Biochemist: The target is an HxlR family transcriptional regulator.

Target sequence: MNVSEQPQHKLQPSRAARAKNPRPCSIADALSVVGEKYSLLVLREVFFGVHRFDAIAKNIGAPRDILTTRLRTLVEAGVLERTLYSDRPARYEYRATPAGQELRPVLLMLMNWGDRHLAEVPPTVWRHKCGADLDPAVTCRDCGEEVHRADLAVRFAVPDWSEQGRRDDRRV

Starting binder sequence: DEEDEDDILGDLWEILVDHEEEIKNMSEDELMDFIKKLGKEDFGVDLSDASEDLARRFMRFFRRR

Predicted complex (target, then binder):
């Protein structure tokens, strides 16, 4: 097992040529991994327990060549791992890493938004152990309150940037 | 099982991707023969009819990379 030599604490975002000096953003980094068509739907299938290549392709409606690229990106970034299931013939399964499992709440929030704004009737409904149909929210771990914009202040760790843009501002 | 054949084609596709370095210098005919051999030896199926289409699709994928 060679797990100890891999960077399991920090994922490796995909890299591509970018426009000059865009806002530094961890959302952009996440999108380089999961922002392509089908990438989050692959994760949805894995979270439902669908682990084999053609079963995933069938359920998400992706051609094999596109799915190959998406799975490769997700594995290389450390969101999924590819595990040998059988060796005669070689057969593989795809499963979420611990880092990949952290995307489950992201999918639940996307589903909730889609249900509210795009669906006539929600096609998938989760039931929570409290007995209700799930209505997910983002809360602050320190106080337990739901997160609302009015309760937030922002700090930029990169001093050239503000909410409005770069500080070498054209309005001076 | 109608879907057992689809599972086999998915498994074959993944094997072809894993052997990309070996395959990249094959002609389409050589790849067809490779697919037929894999089908018979590893999966116990005759892929003579499917091998041309699968080879063509894989060569398009490889060349686009």
């Amino acid at each position: 097992m060679n797990v100890s030599e891999q960077p399991q604490h920090k994922l490796q975002p995909s890299r591509a040529a970018r426009a000059k000096n865009p806002r530094p953003c961890s959302i952009a980094d996440a999108l380089s991994v999961v922002g392509e068509k089908y990438s989050l739907l692959v994760l949805r299938e894995v979270f439902f327990g669908v682990h084999r290549f053609d079963a995933i392709a069938k359920n998400i409606g992706a051609p094999r060549d596109i799915l190959t690229t998406r799975l490769r990106t997700l594995v290389e970034a450390g969101v999924l791992e590819r595990t040998l299931y059988s060796d005669r013939p070689a057969r593989y399964e795809y499963r979420a890493t611990p880092a990949g499992q952290e995307l489950r709440p992201v999918l639940l929030m996307l589903m909730n938004w889609g249900d509210r704004h795009l669906a006539e009737v929600p096609p998938t409904v989760w039931r929570h152990k409290c007995g209700a149909d799930l209505d997910p929210a983002v809360t602050c771990r320190d106080c337990g309150e739901e997160v609302h914009r009015a309760d937030l202040a922002v700090r930029f760790a990169v001093p050239d940037w503000s909410e409005q843009g770069r500080r070498d501002d054209r309005r001076v | 099982d109608e879907e057992d054949e689809d599972d086999i084609l998915g498994d074959l596709w993944e094997i072809l991707v894993d052997h990309e370095e070996e395959i990249k210098n094959m002609s389409e005919d050589e790849l067809m023969d490779f697919i037929k051999k894999l089908g018979k030896e590893d999966f116990g199926v005759d892929l003579s009819d499917a091998s041309e289409d699968l080879a063509r699709r894989f060569m398009r994928f490889f060349r686009r990379r």

Every structure and binding outcome we discuss is a computational prediction, not a measurement.

Is binding lower or higher after p.Trp13Asn and p.Asp18Gln in the binder?

Structural biologist: Much lower, by prediction. Binder Trp13 lies against target Phe53, Arg64 and Asp65 and hydrogen-bonds to Thr68, while binder Asp18 forms a salt bridge with target Arg82. The variant cannot be placed reliably. Losing the large ring, the charge or both could explain that, and the starting design remains the running best.

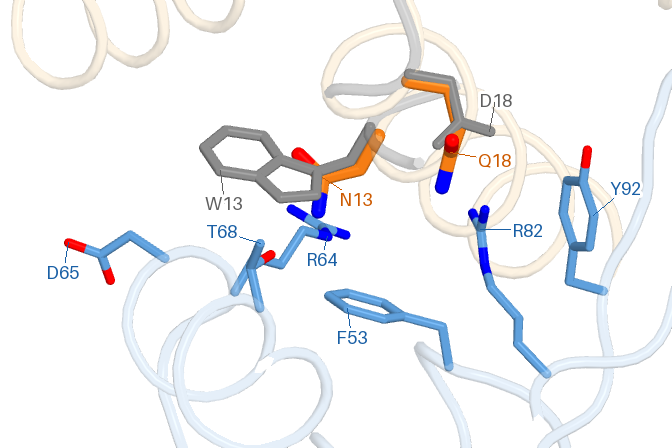
p.Trp13Asn and p.Asp18Gln are overlaid on the earlier pose near target Phe53, Thr68 and Arg82, with old side chains gray, new ones orange and target residues blue. Throughout, dashed lines are the polar contacts of just the one model drawn; some don't hold up in repeat predictions, and the text doesn't count them.

Biochemist: Does p.Asp7Glu improve binding, or is it a liability?

Structural biologist: It improves predicted binding. Asp7, in the binder's first helix, only grazes target Asp54, whereas glutamate rests against target Arg52 and forms a salt bridge with it. The extra methylene probably brings the charge within reach. Glu7 joins the running best.

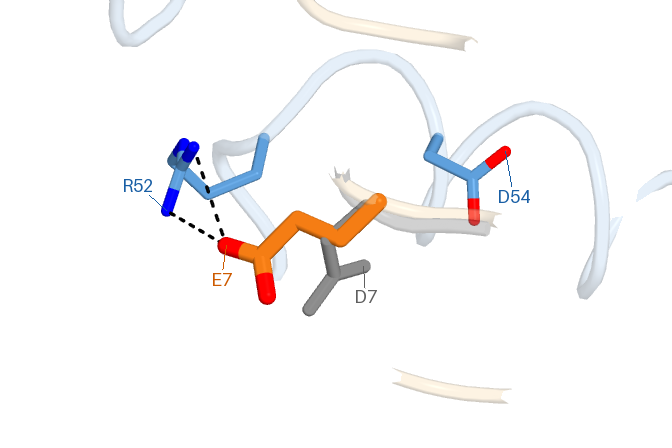
p.Asp7Glu is shown with target Arg52 and Asp54.

Biochemist: Does the p.Val17Gly variant represent an improvement?

Structural biologist: No, a large predicted regression, so Val17 stays. This binder valine sits against target Thr68, and with glycine no dependable binding arrangement emerges. Glycine removes the side chain and may also loosen the first helix.

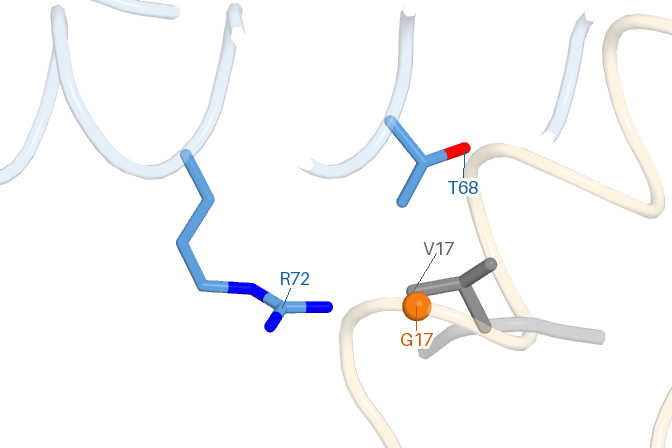
p.Val17Gly is shown with target Thr68 and Arg72.

Biochemist: Is binding lower or higher after p.Ile15Met?

Structural biologist: Neither; the prediction is essentially the same. Binder Ile15 just brushes target Ala90, and methionine finds no lasting contact. Binder Asp18 gains a hydrogen bond to target Tyr92, while binder Asp11 loses its packing against target Arg91. Position 15 seems peripheral, and the running best keeps isoleucine.

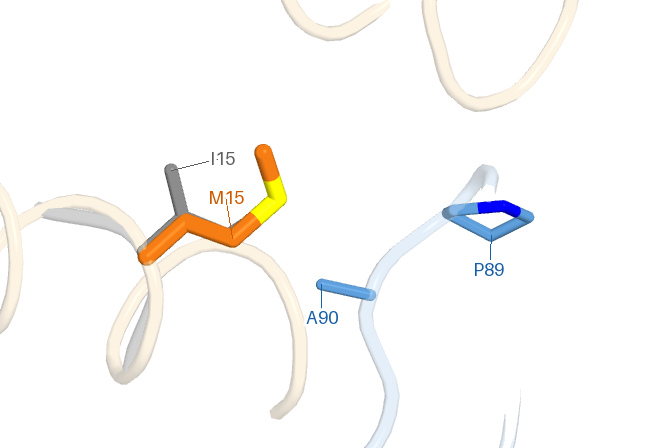
p.Ile15Met is shown with target Pro89 and Ala90.

Biochemist: Does p.Asp18Ala help binding, or is it a liability?

Structural biologist: It's a predicted liability. The salt bridge from binder Asp18 to target Arg82 disappears, and alanine only skims target Tyr92. Binder Glu14 also loses its bridge to that arginine. New packing, of binder Glu14 against target Tyr92 and binder Ile15 against target Ala90, apparently cannot replace the charge pairing. Asp18 stays.

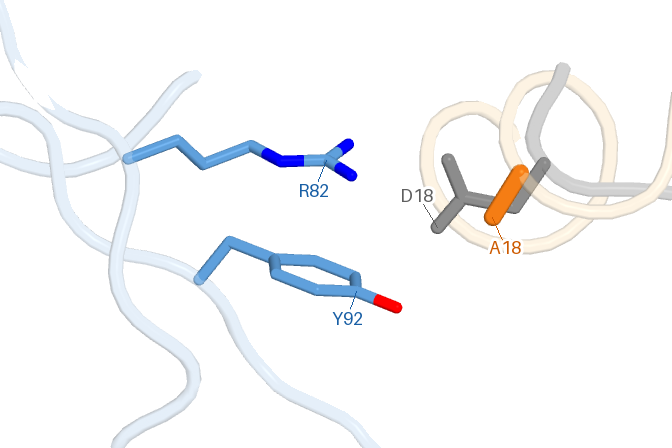
p.Asp18Ala is shown with target Arg82 and Tyr92.

Biochemist: Is the variant with p.Leu9Val and p.Phe43Leu an improvement?

Structural biologist: No, a large computed regression, and neither is kept. Binder Leu9 lightly touches target Arg64, and Phe43, in the binder's second helix, leans on target loop residue Pro89. The variant has no trustworthy placement. Valine is less favorable in helices, and leucine lacks an aromatic face for the proline, so either could contribute.

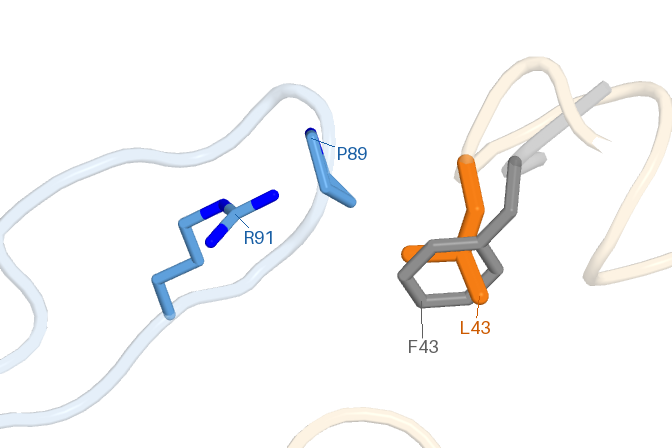
p.Phe43Leu is shown with target Pro89 and Arg91.

Biochemist: Is binding lower or higher after p.Val17Ile with p.Phe61Met?

Structural biologist: Lower, in the prediction. Binder residue 17 still meets target Thr68, and residue 61, in the binder's third helix, still meets target Asp65 and Thr68. Binder Glu14 and Ile15 even gain contacts, so the contacts don't explain the decline. The running best is unchanged.

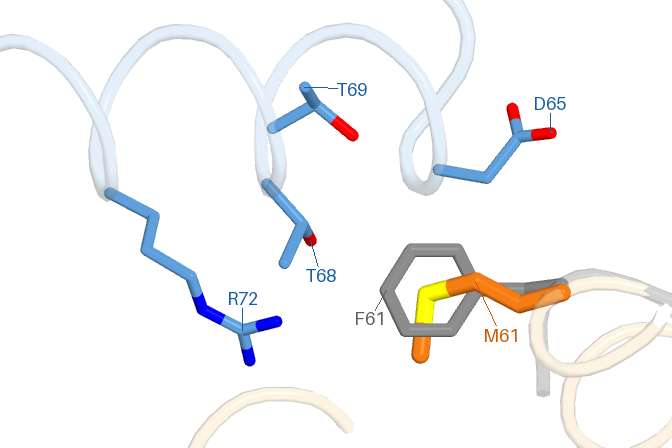
p.Phe61Met is shown with target Asp65, Thr68, Thr69 and Arg72.

Biochemist: Does p.Trp13Lys improve binding, or is it a liability?

Structural biologist: It's a severe predicted liability. Binder Trp13 spans target Phe53, Arg64, Asp65 and Thr68, and with lysine no convincing complex forms. A flexible, charged chain probably cannot stand in for the broad indole ring. This step changes position 13 alone, so it shows that the site matters by itself. Trp13 stays.

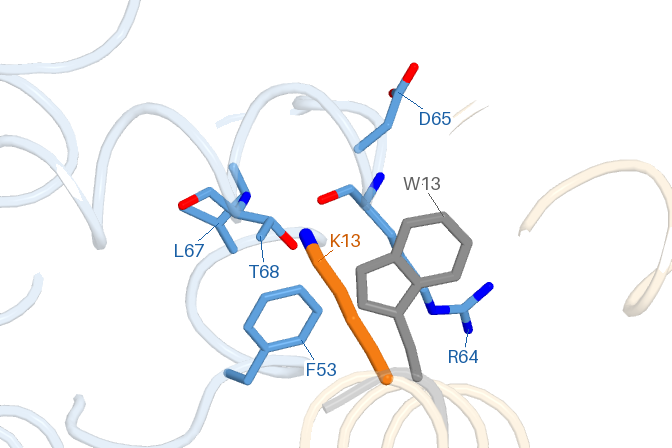
p.Trp13Lys is overlaid on the earlier pose near target Phe53, Arg64, Asp65 and Thr68.

Biochemist: Does p.Glu14Leu represent an improvement?

Structural biologist: No, a predicted regression, so Glu14 is retained. This binder glutamate lies against target Phe53 and Tyr94, hydrogen-bonds to that tyrosine and forms a salt bridge with target Arg82. Leucine keeps only the Phe53 contact, suggesting that the site needs the carboxylate as well as packing. Binder Asp6 also ends up near the like charge of target Asp54.

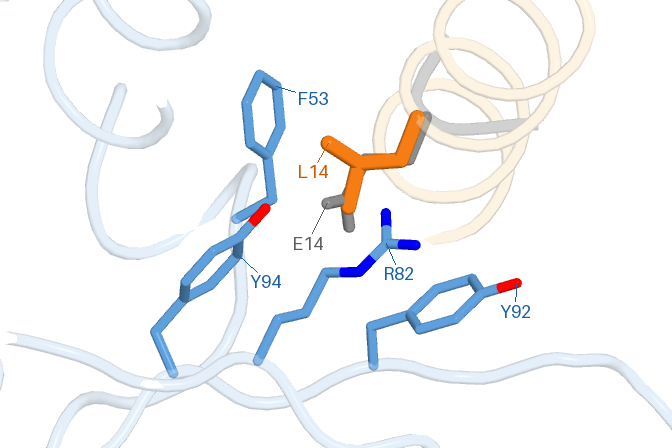
p.Glu14Leu is shown with target Phe53, Arg82 and Tyr94.

Biochemist: Is binding lower or higher with p.Glu14Asp and p.Phe61Lys?

Structural biologist: It's predicted to be far lower, and the binder's position becomes uncertain. Aspartate may be too short for the links that binder Glu14 makes to target Arg82 and Tyr94. Lysine, meanwhile, replaces the ring that covers target Asp65 and Thr68. This step cannot separate the two effects, and both substitutions are dropped.

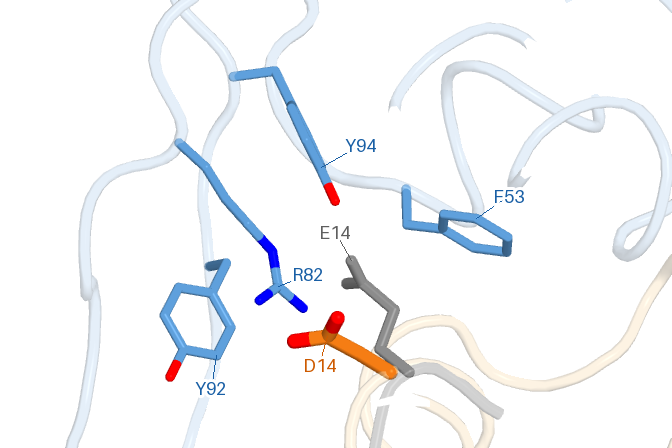
p.Glu14Asp is overlaid on the earlier pose near target Phe53, Arg82 and Tyr94.

Biochemist: Does p.Glu20Ala improve binding, or is it a liability?

Structural biologist: Neither; it's neutral in the prediction. Binder Glu20 forms a salt bridge with target Arg72, and alanine makes no persistent contact. That bridge seems to add little, perhaps because water competes well for both charges. The running best keeps Glu20.

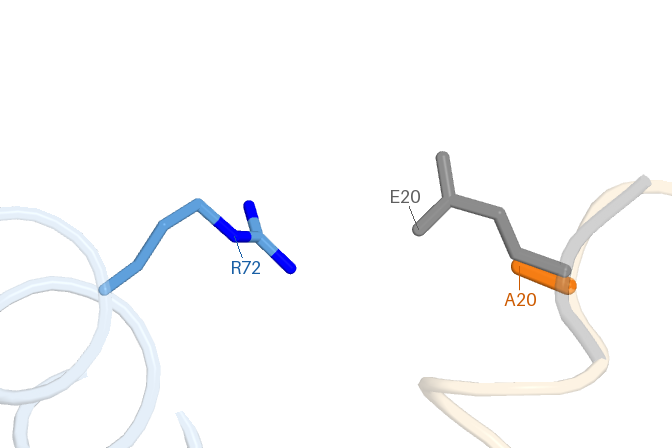
p.Glu20Ala is shown with target Arg72.

Biochemist: Is the variant with p.Glu7Met and p.Gly10Glu an improvement?

Structural biologist: No, a large predicted regression, and neither is adopted. Beforehand, binder Glu7 pairs with target Arg52, and binder Gly10 sits just at the edge of target Phe53, Asp54 and Arg64. The variant docks differently, with its Met7 against target Arg72 and its Glu10 bridging to target Arg82. The lost Arg52 pairing, or a bulky acid crowded beside Asp54, may disfavor the original arrangement.

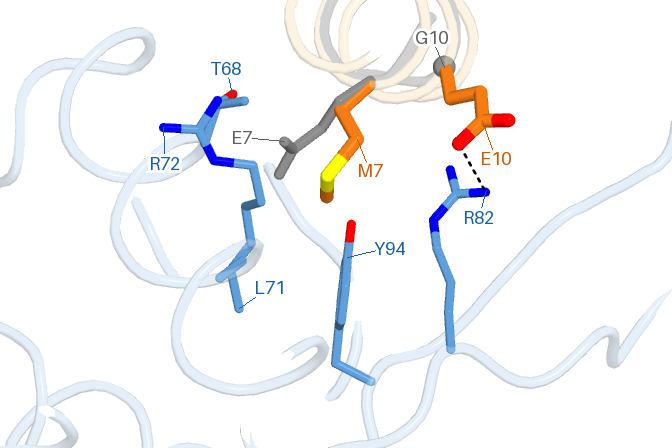
p.Glu7Met and p.Gly10Glu are shown near target Arg72 and Arg82, with the old binder overlaid on the new pose.

Biochemist: Is binding lower or higher after p.Trp13Phe?

Structural biologist: Much lower, as modelled, with no reliable placement on the target. Phenylalanine is aromatic, but it offers less surface to target Phe53, Arg64 and Asp65, and its ring cannot hydrogen-bond to Thr68 as tryptophan's can. Aromatic character alone appears insufficient, so the binder keeps Trp13.

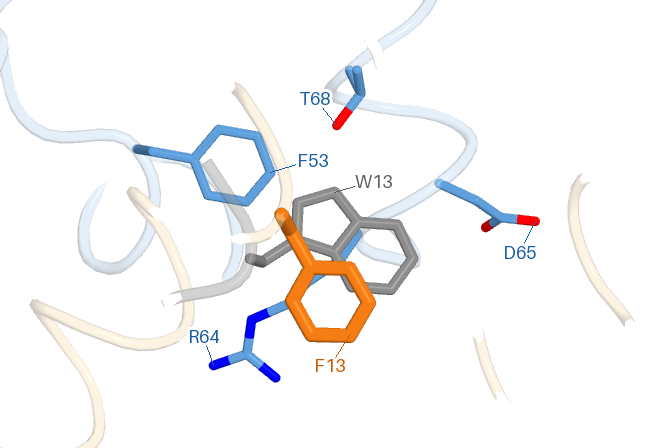
p.Trp13Phe is shown with target Phe53, Arg64, Asp65 and Thr68.

Biochemist: Does p.Gly10Ser improve binding, or is it a liability?

Structural biologist: It improves computed binding. Where binder Gly10 hardly reaches the target, serine nestles against target Phe53 and Asp54 and hydrogen-bonds to Asp54 and Arg64. Binder Asp6 gains a backbone hydrogen bond with target Arg64, and binder Glu7 now lies against target Asp54. A small hydroxyl-bearing side chain seems to suit this tight, polar spot. Ser10 joins Glu7 in the running best.

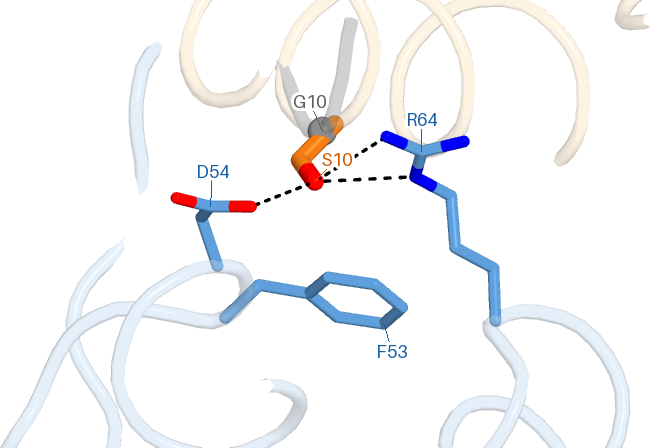
p.Gly10Ser is shown with target Phe53, Asp54 and Arg64.

Biochemist: Do p.Leu9Phe and p.Leu54Glu together represent an improvement?

Structural biologist: No, a large predicted regression, so both leucines stay. Each only grazes target Arg64. Binder Phe9 does likewise, binder Glu54 has no stable target contact, and binder Glu14 gains contacts with target Arg82 and Tyr92. None of that explains the drop. Added bulk or charge might disturb the packing between the binder's own helices.

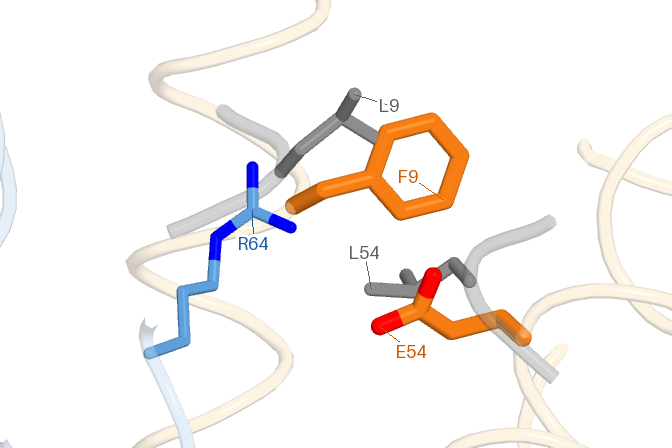
p.Leu9Phe and p.Leu54Glu are shown with target Arg64.

Biochemist: Is binding lower or higher after p.Arg57Asp and p.Arg65Gln?

Structural biologist: Higher, by prediction. The binder's terminal Arg65 puts a positive charge near target Arg72, and glutamine replaces that likely repulsion with a hydrogen bond. Binder residue 57, in the third helix, has no consistent target contact before or after, though making it acidic could suit this arginine-rich surface. Neither substitution can be credited alone, and both enter the running best.

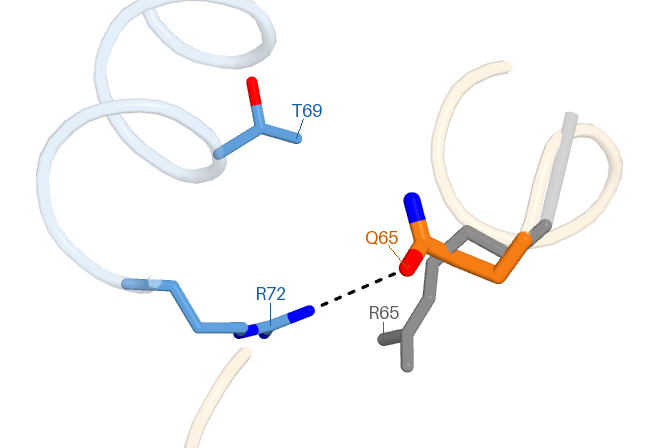
p.Arg65Gln is shown with target Thr69 and Arg72.

Biochemist: On this running best, does p.Trp13Phe improve binding, or is it a liability?

Structural biologist: It's a predicted liability, though milder than before. Binder Phe13 still lies against target Arg64 and Asp65 but loses the packing with Phe53 and the hydrogen bond to Thr68. Binder Leu54 gains packing, and binder Asp57 a salt bridge, with target Arg64, while binder Arg60 meets target Asp65. The substitutions adopted in between may cushion the loss, but Trp13 stays.

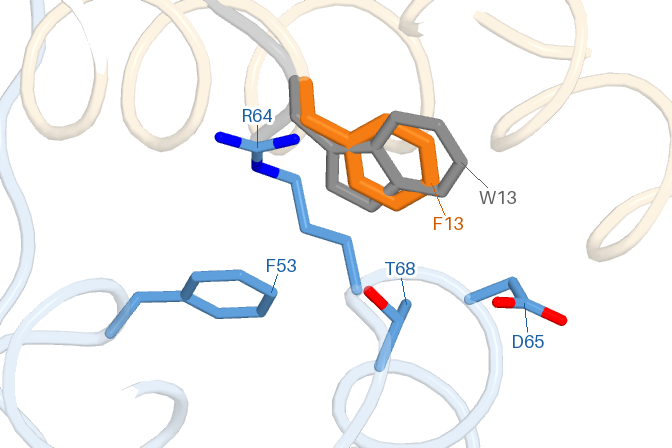
p.Trp13Phe is shown with target Phe53, Arg64, Asp65 and Thr68.

Biochemist: Which design is best overall?

Structural biologist: The one carrying p.Asp7Glu, p.Gly10Ser, p.Arg57Asp and p.Arg65Gln. Its predicted binding is far better than the starting design's, and its interface is modelled with confidence.

Its sequence: DEEDEDEILSDLWEILVDHEEEIKNMSEDELMDFIKKLGKEDFGVDLSDASEDLARDFMRFFRRQ

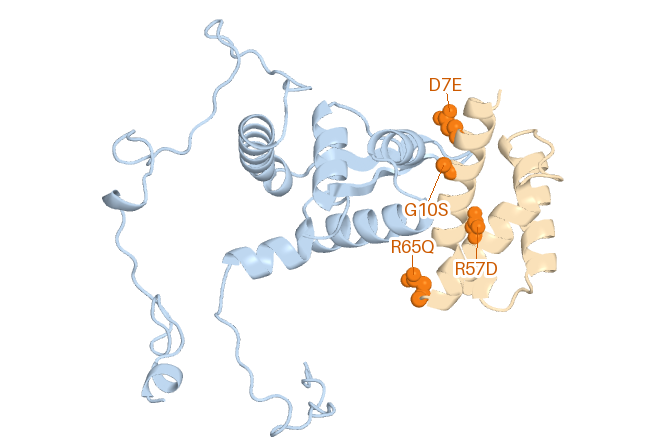
The whole complex shows the target in pale blue and the binder in pale orange, with side chains that differ from the start as orange spheres.

Biochemist: What does this target want from a binder?

Structural biologist: The predictions favor an acidic first helix built around Trp13, whose ring combines broad packing with a hydrogen bond to target Thr68. They favor a small polar serine at binder position 10, and acids that reach the target's arginines: binder Glu7 for target Arg52, and binder Glu14 and Asp18 for target Arg82. Binder Asp11 pairs with target Arg52 and Arg91, though no step tests it.

Binder Val17 supplies packing against target Thr68. Binder Phe43, Phe61, Leu9 and Leu54 look worth keeping, as do Asp57 and a neutral Gln65, but the evidence for these comes only from paired substitutions. Binder positions 15 and 20 tolerate the changes tried.

The predictions argue against replacing the binder's Trp13, even with phenylalanine, removing the acids at 14 or 18, or putting glycine at 17. More tentatively, they disfavor a large acid at 10 and a positive charge beside target Arg72.